# Design review: a nanobody against a DUF6883 domain

The site on this bacterial DUF6883 domain-containing protein posed a mixed chemical problem. A helix presented nonpolar side chains among polar ones, beside a loop carrying glutamates and exposed backbone. A binder had to cover the nonpolar surface while offering partners to the polar groups it screened from water.

Target sequence: MPNASEAEVPEAKIVRYLLNPNHRSGKSKAQFFLRHGFRSEEWAKLATALLQHASENEVTRREPTPLGERFVIDGLIALADGSTAMLRVVWFIETGETIARLATAYPVRSKRTTQ

Starting nanobody: EVQLVESGGGLVQAGGSLRLSCAASGSSYIIFLSRWYRQAPGKQRELVASIFLTGSAKYVDSVKGRFTISRDNAENTLYLQMNSLKPEDTAVYYCWDRTVSPSYKYYWGQGTQVTVSS

Predicted starting complex, target first:
């Protein structure tokens, strides 16, 4: 992902979506992260884990949209309870910008993949 | 605002050791990524080591096995332990922090001189 070290995770994306079990479309994602020890008052722990995940893994898929480009990254992540999961993290770069911002993150099944 | 102050630089003979410190002071920022950079005279500033808030660290090949980056979150202090120093390590060393709260910003230290004599 271009400029992965400059990517950003908005606090609202963590607190109001990924760690919000009452979010209309994000409930199951929130249940996963909360179950594995992430907490809203420590939102920067999840933000940091997602930023590290983006820096350590290659882009699995790039998806153009009318407003920009999505970058899909699949890779292992260390969770707050010490366990490990295969996580799909989606980043978005708006047309005309260079900064990737978090769109979503959720667990996926581990797969053996060829390089 | 966060202020970064490096210390621990100086003159050391080849094969010696130094420990650099970078104290972060000021407001209650959350720092998720810290780095050491260095700049030798007439050269571009180069990355030396990085550490995430999670404790995960990475190094450039030229310092692997000799340098160790660490962070004491309770004291808000970044360290670089430099062992088996070589004349090629002579540079001004800079700490760099990236915050995530209250906003995404970058902060640079003023630099500390490391001189390794043969």
């Amino acid at each position: 992902m271009p400029n992965a070290s400059e990517a950003e995770v908005p606090e609202a994306k963590i607190v109001r979506y990924l760690l919000n079990p009452n979010h209309r479309s994000g409930k199951s994602k929130a249940q996963f992260f909360l179950r594995h020890g992430f907490r809203s008052e420590e939102w920067a722990k999840l933000a940091t884990a997602l930023l590290q995940h983006a820096s350590e893994n290659e882009v699995t898929r790039r998806e153009p949209t009318p407003l920009g480009e999505r970058f899909v990254i699949d890779g292992l992540i260390a969770l707050a309870d010490g366990s490990t999961a295969m996580l799909r993290v989606v980043w978005f770069i708006e047309t005309g910008e260079t900064i990737a911002r978090l769109a979503t993150a959720y667990p996926v099944r581990s797969k053996r993949t060829t390089q | 605002e966060v202020q970064l102050v490096e210390s621990g630089g100086g003159l050391v003979q080849a094969g010696g050791s130094l420990r650099l410190s970078c104290a972060a002071s000021g407001s209650s920022y959350i720092i998720f990524l810290s780095r050491w950079y260095r700049q030798a005279p007439g050269k571009q500033r180069e990355l030396v080591a990085s550490i995430f808030l999670t404790g995960s660290a990475k190094y450039v090949d030229s310092v692997k096995g000799r340098f160790t980056i660490s962070r004491d979150n309770a004291e808000n202090t970044l360290y670089l332990q430099m062992n088996s120093l070589k004349p090629e390590d002579t540079a001004v060393y800079y700490c760099w922090d990236r915050t995530v709260s209250p906003s995404y910003k970058y902060y640079w230290g003023q630099g500390t001189q490391v001189t390794v004599s043969s």

Numbering is sequential along each chain and follows no antibody scheme. At the start, the binder's CDR1 and CDR2 loops lay along the target helix from A44 to E56, while CDR3 reached target W43 and the loop from S5 to V9. All structures and binding outcomes were computed, and none was tested experimentally. Each candidate was built from and compared with the template, meaning the best design so far.

## The acidic loop and the helix face

The R35L+R98M candidate showed poorer predicted binding. Binder R98 had formed a salt bridge with target E8 and hydrogen bonds to the backbone of S5, E6 and A7, whereas binder R35 only grazed S5. Methionine cannot supply those polar interactions, a plausible cost, but the candidate had no reliable pose and the edits were not separated.

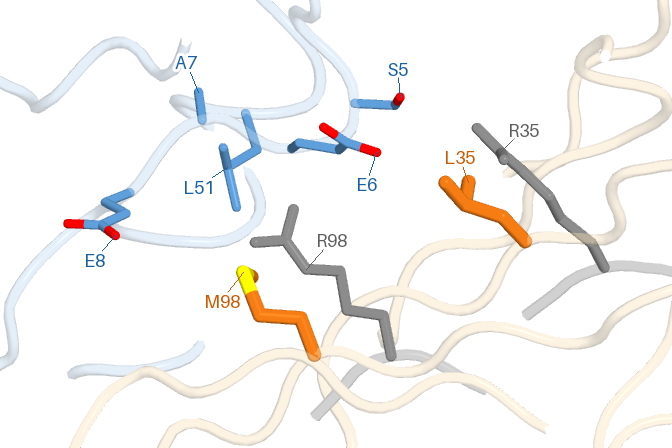
R35L+R98M near target S5, E6, A7 and E8, with old side chains gray, new ones orange and target residues blue. Dashes in these pictures mark polar contacts in a single prediction; the text follows the consensus of the predictions, so the two can differ.

Relative to the template, F52Y+L53N weakened the modelled interaction. Binder F52 had rested on target Q52, and L53 on target T48. Both edits added polar groups that may have been costly to bury, although the complex was too uncertain to confirm this.

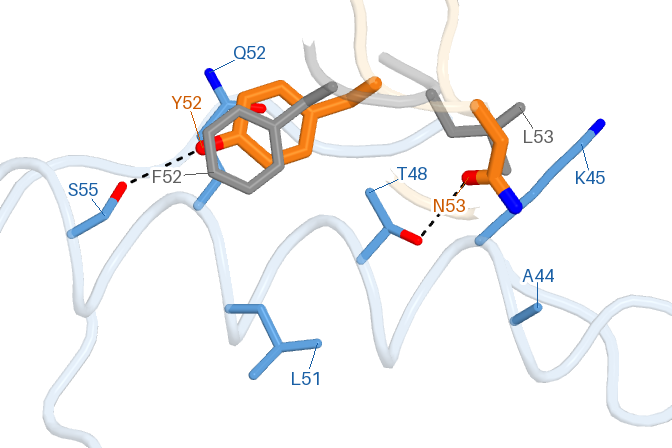
F52Y+L53N beside target A44, K45, T48, L51, Q52 and S55.

For S56N+V100I, the computed outcome was strongly positive for binding, and this candidate became the template. Binder position 56 exchanged a hydrogen bond to target E56 for packing against Q52, while position 100 stayed against target W43. Isoleucine's extra carbon may have covered the indole ring better, but either edit could have supplied the gain.

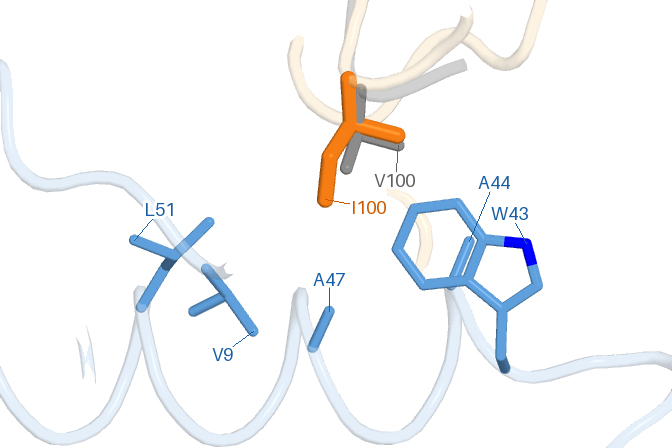
V100I with target V9, W43, A44, A47 and L51.

With I30E+F52W, the binder was predicted to hold the target far more loosely. Binder I30 had touched target W43 and A44, and glutamate kept only A44. Binder W52 retained phenylalanine's contacts with target T48 and Q52 and added L51 and S55. A charge beside a nonpolar patch was a plausible liability, though this pair alone could not assign the loss.

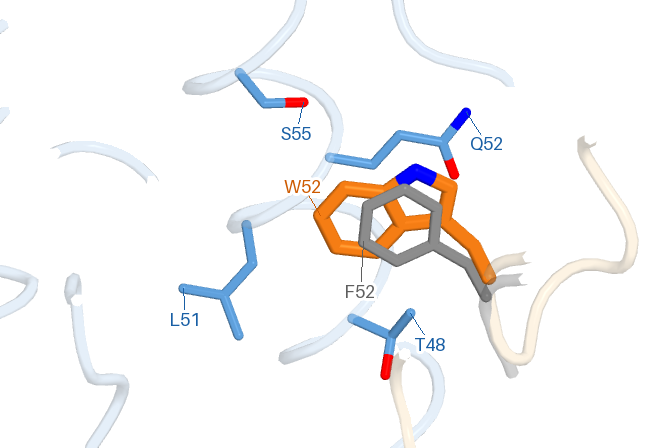
F52W against target T48, L51, Q52 and S55.

## Around the target's W43, T48 and L51

Carrying S101G, the modelled complex appeared far less stable than the template. Binder S101 had lain against target W43, and the glycine variant could not be placed with confidence. Removing the side chain may have both erased that contact and loosened CDR3.

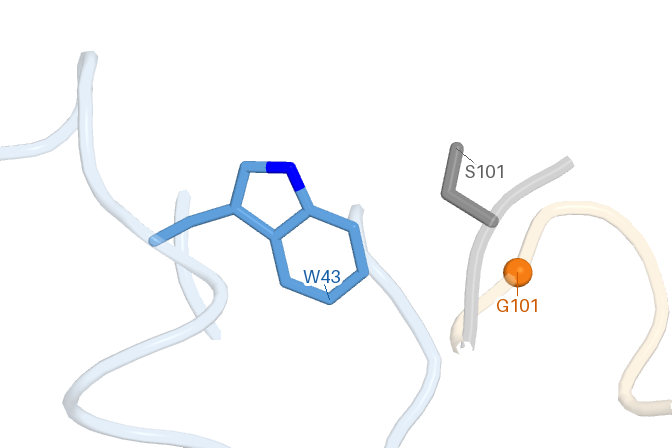
S101G next to target W43.

The F32N candidate showed poorer predicted binding. The binder's phenyl ring had spanned target T48 and L51, whereas asparagine reached only T48. Binder R98 also lost its salt bridge, by then with target E6, and gained a hydrogen bond to the A7 backbone. A small amide was probably a poor cover for the target's leucine.

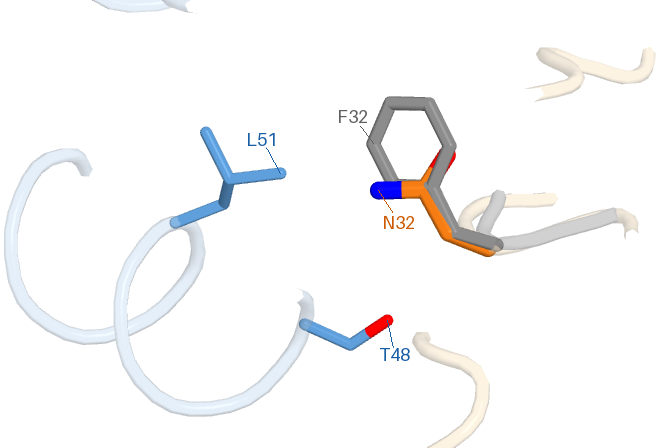
F32N facing target T48 and L51.

Compared with the template, I30P+F52W made the predicted interaction much weaker. No dependable pose showed what became of binder I30's contacts with target W43 and A44, or F52's with T48 and Q52. Proline may have distorted CDR1, but as before, a change at position 30 was confounded with the tryptophan.

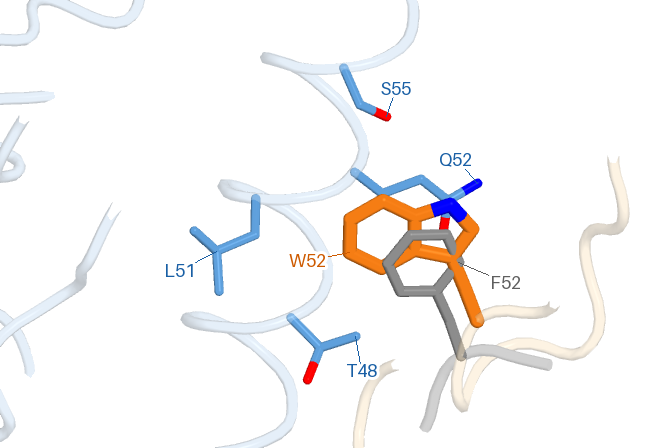
F52W alongside target T48, L51, Q52 and S55.

The computed outcome of S103G was essentially flat for binding, and the template stayed. Neither serine nor glycine at this binder position made a lasting contact with the target, consistent with a dispensable side chain.

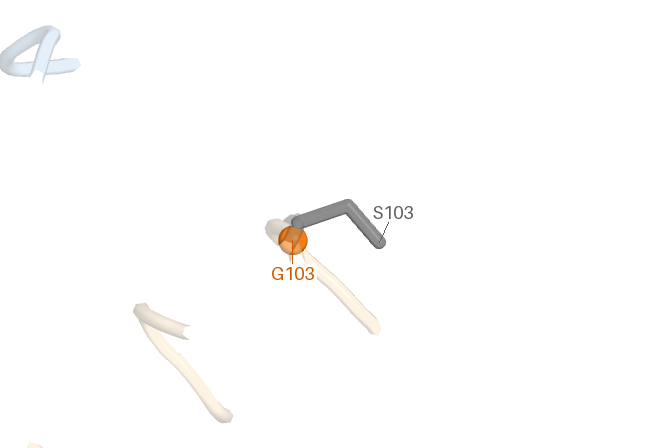
S103G, with no target residue close enough to be drawn.

With F52W+S103G, the binder was predicted to bind more tightly, and both edits entered the template. Binder W52 extended the ring's contacts from target T48 and Q52 to L51 and S55, and binder N56 gained a hydrogen bond to Q52. Because S103G alone had been neutral, the broader aromatic surface was the likely cause. That also pointed to the position 30 edits as the trouble in the earlier tryptophan candidates.

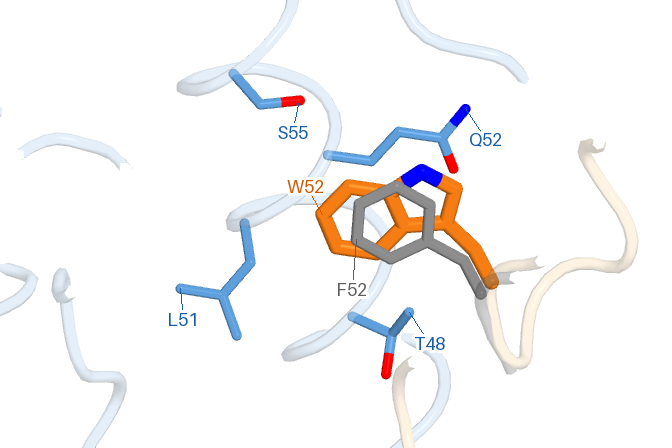
F52W with target helix residues T48, L51, Q52 and S55.

Carrying S101I, the complex appeared far less stable in the model. Binder S101 only brushed target W43 in this template, and isoleucine packed against it. However, binder W52 lost target T48, and L53 lost A44 and K45, suggesting that the added bulk shifted CDR2 away from the helix. With glycine also disfavored, serine seemed to offer small size without excess flexibility.

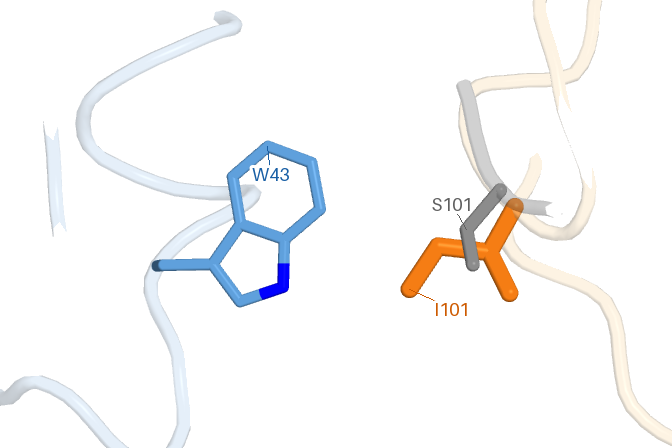
S101I beside target W43.

## The target's E6 and the middle of the helix

The Y106F candidate showed much poorer predicted binding. Binder Y106 had hydrogen-bonded to target E6, and phenylalanine, lacking the hydroxyl, made no persistent contact. Binder R98 lost its salt bridge to E6 as well, so the tyrosine may have held the glutamate in position. New packing between binder Y104 and target V9 did not compensate.

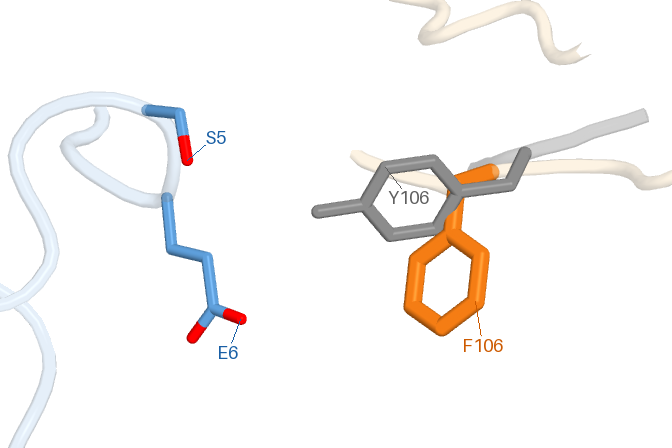
Y106F near target S5 and E6.

Relative to the template, F32G+R98E greatly weakened the computed interaction, and no trustworthy pose emerged. Glycine removed the binder ring that had covered target T48 and L51. Glutamate replaced an arginine bonded to target E6 and the S5 backbone, presumably bringing like charges together. Either change could have been costly.

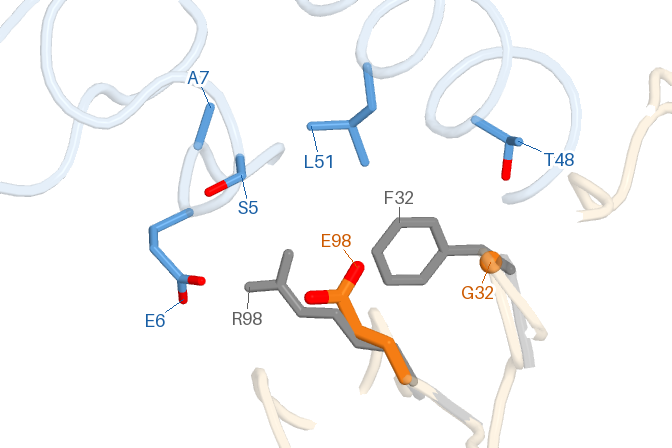
F32G+R98E laid onto the earlier design's pose, with target S5, E6, A7, T48 and L51.

For L53I+Y106A, the computed outcome was strongly negative for binding. Binder L53 had contacted target A44, K45 and T48, and Y106 had bonded to E6, but the new contacts could not be established. Losing the tyrosine hydroxyl had already proved costly in the model, so the effect of isoleucine's different branching remained unknown.

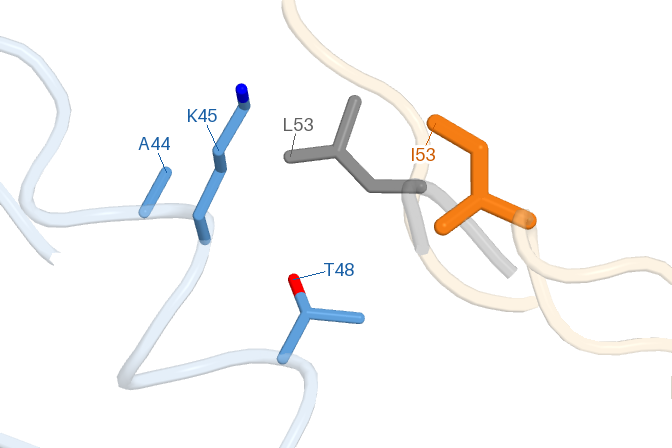
L53I against target A44, K45 and T48.

With T54S+Y106N, the binder was expected to bind more loosely. Binder S54 kept the hydrogen bond to target Q52 but, lacking threonine's methyl group, no longer packed against T48 and A49. Binder N106 was apparently too short to reach E6. Binder L53 also lost target K45, and R98 lost its bond to the S5 backbone, leaving several possible causes.

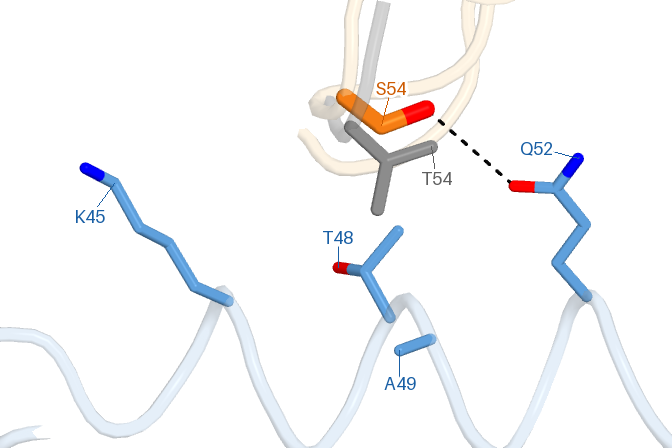
T54S with target K45, T48, A49 and Q52.

## The interface rim and the CDR2 patch

Carrying Y29F, the modelled complex appeared more stable, and this candidate became the template. Neither ring at this binder position touched the target consistently, and binder N56 lost its hydrogen bond to target Q52. The contacts did not explain the improvement.

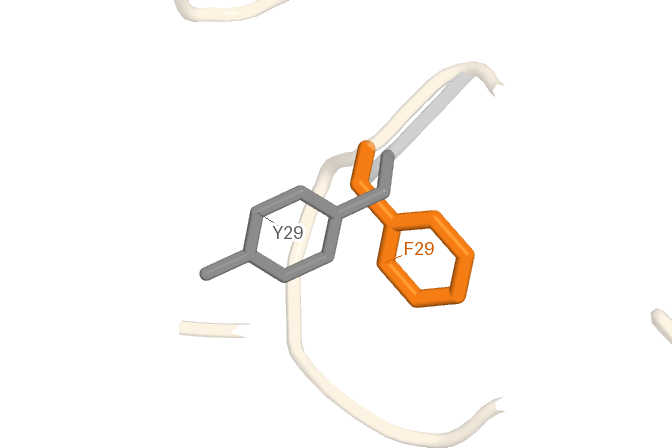
Y29F, with no target residue near enough to be shown.

The K58R+Y104R candidate showed far poorer predicted binding. Binder position 58 kept its salt bridge with target E56. Binder Y104 had lain against target E8 and hydrogen-bonded to the V9 backbone, whereas arginine touched target I99 instead, and binder Y106 lost its bond to E6. The disturbed loop contacts made Y104R the likelier cause, although it was never tried alone.

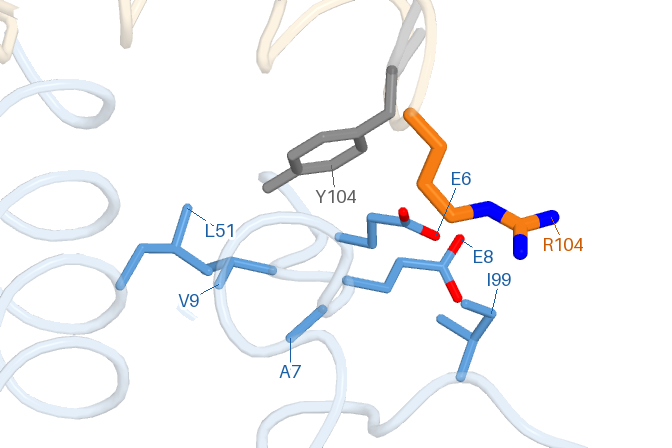
Y104R among target E6, A7, E8, V9, L51 and I99.

Against the template, T54S+N56F made the predicted interaction much weaker. Binder S54 again kept its bond to target Q52 while giving up T48 and A49. Binder F56 touched E56 as well as Q52, but K58 lost its salt bridge to E56, and L53 lost target K45. The ring may have crowded out the glutamate's charged partner, though its share of the loss was uncertain.

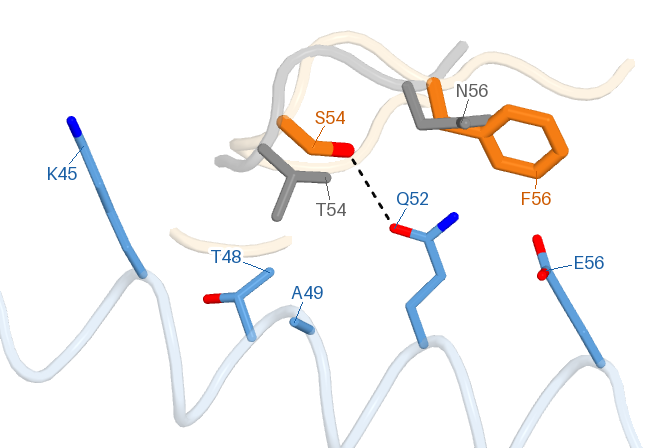
T54S+N56F beside target K45, T48, A49, Q52 and E56.

The computed outcome of L53S was negative for binding. The binder's leucine had covered target A44, K45 and T48, while serine scarcely reached T48. Its neighbors suffered too, with binder W52 losing T48 and T54 losing both T48 and A49. Leucine therefore seemed to support the packing of the surrounding CDR2 residues.

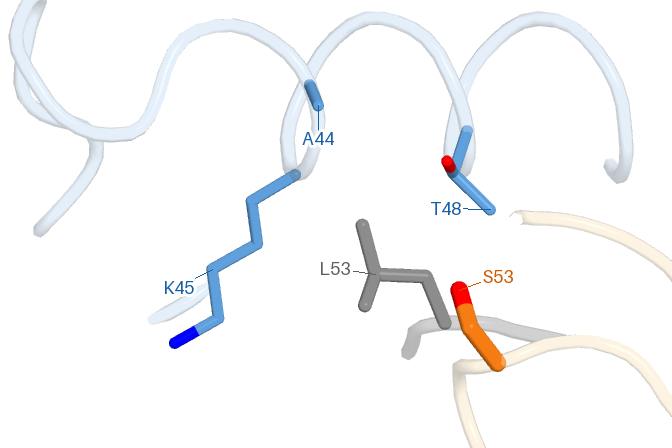
L53S facing target A44, K45 and T48.

With L53Y, the binder was predicted to bind far more loosely. Despite its size, tyrosine lost target A44 and K45 and only skimmed T48, while binder T54 lost A49. New contacts from binder N56 to target E56 and from Y104 to V9 did not make up the difference. Together with serine, this suggested a spot suited to leucine's particular shape and nonpolar character.

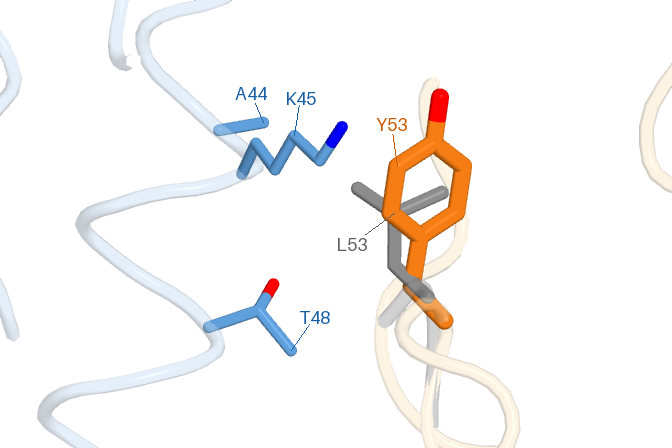
L53Y next to target A44, K45 and T48.

## The whole interface

The best design carried Y29F+F52W+S56N+V100I+S103G. Its predicted binding was far better than that of the starting nanobody, and its interface was modelled with confidence.

Final sequence: EVQLVESGGGLVQAGGSLRLSCAASGSSFIIFLSRWYRQAPGKQRELVASIWLTGNAKYVDSVKGRFTISRDNAENTLYLQMNSLKPEDTAVYYCWDRTISPGYKYYWGQGTQVTVSS

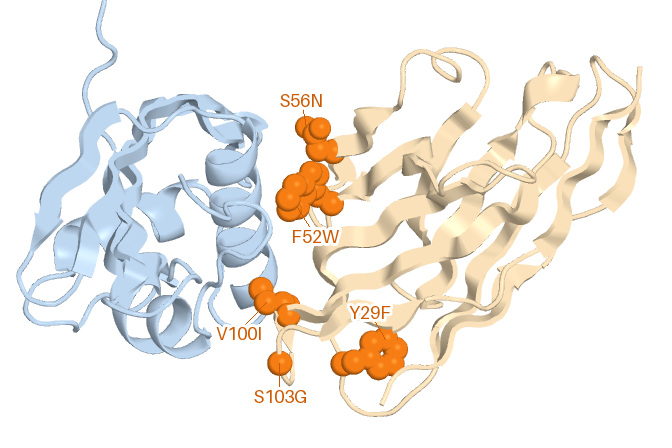
The final complex, with the target pale blue, the binder pale orange and side chains that differ from the start as orange spheres.

Along the target helix, the predictions favored well-fitted nonpolar side chains on the binder: I30 at A44, F32 over T48 and L51, the broad W52 ring reaching S55, and L53 across A44, K45 and T48. Binder T54 offered both packing and a hydrogen bond to target Q52, and K58 supplied a positive charge for E56. Binder I100 at target W43 and N56 at Q52 were favored as a pair, while F29 helped for reasons the contacts left open.

At the target's acidic loop, the predictions favored specific polar partners: binder R98 and the Y106 hydroxyl for E6, and Y104 for E8 and the V9 backbone. They argued against removing those groups, shrinking binder F32, placing glutamate or proline at position 30, or moving L53 or S101 far from their original sizes. Added bulk was disfavored where it came at the expense of established contacts elsewhere on the interface.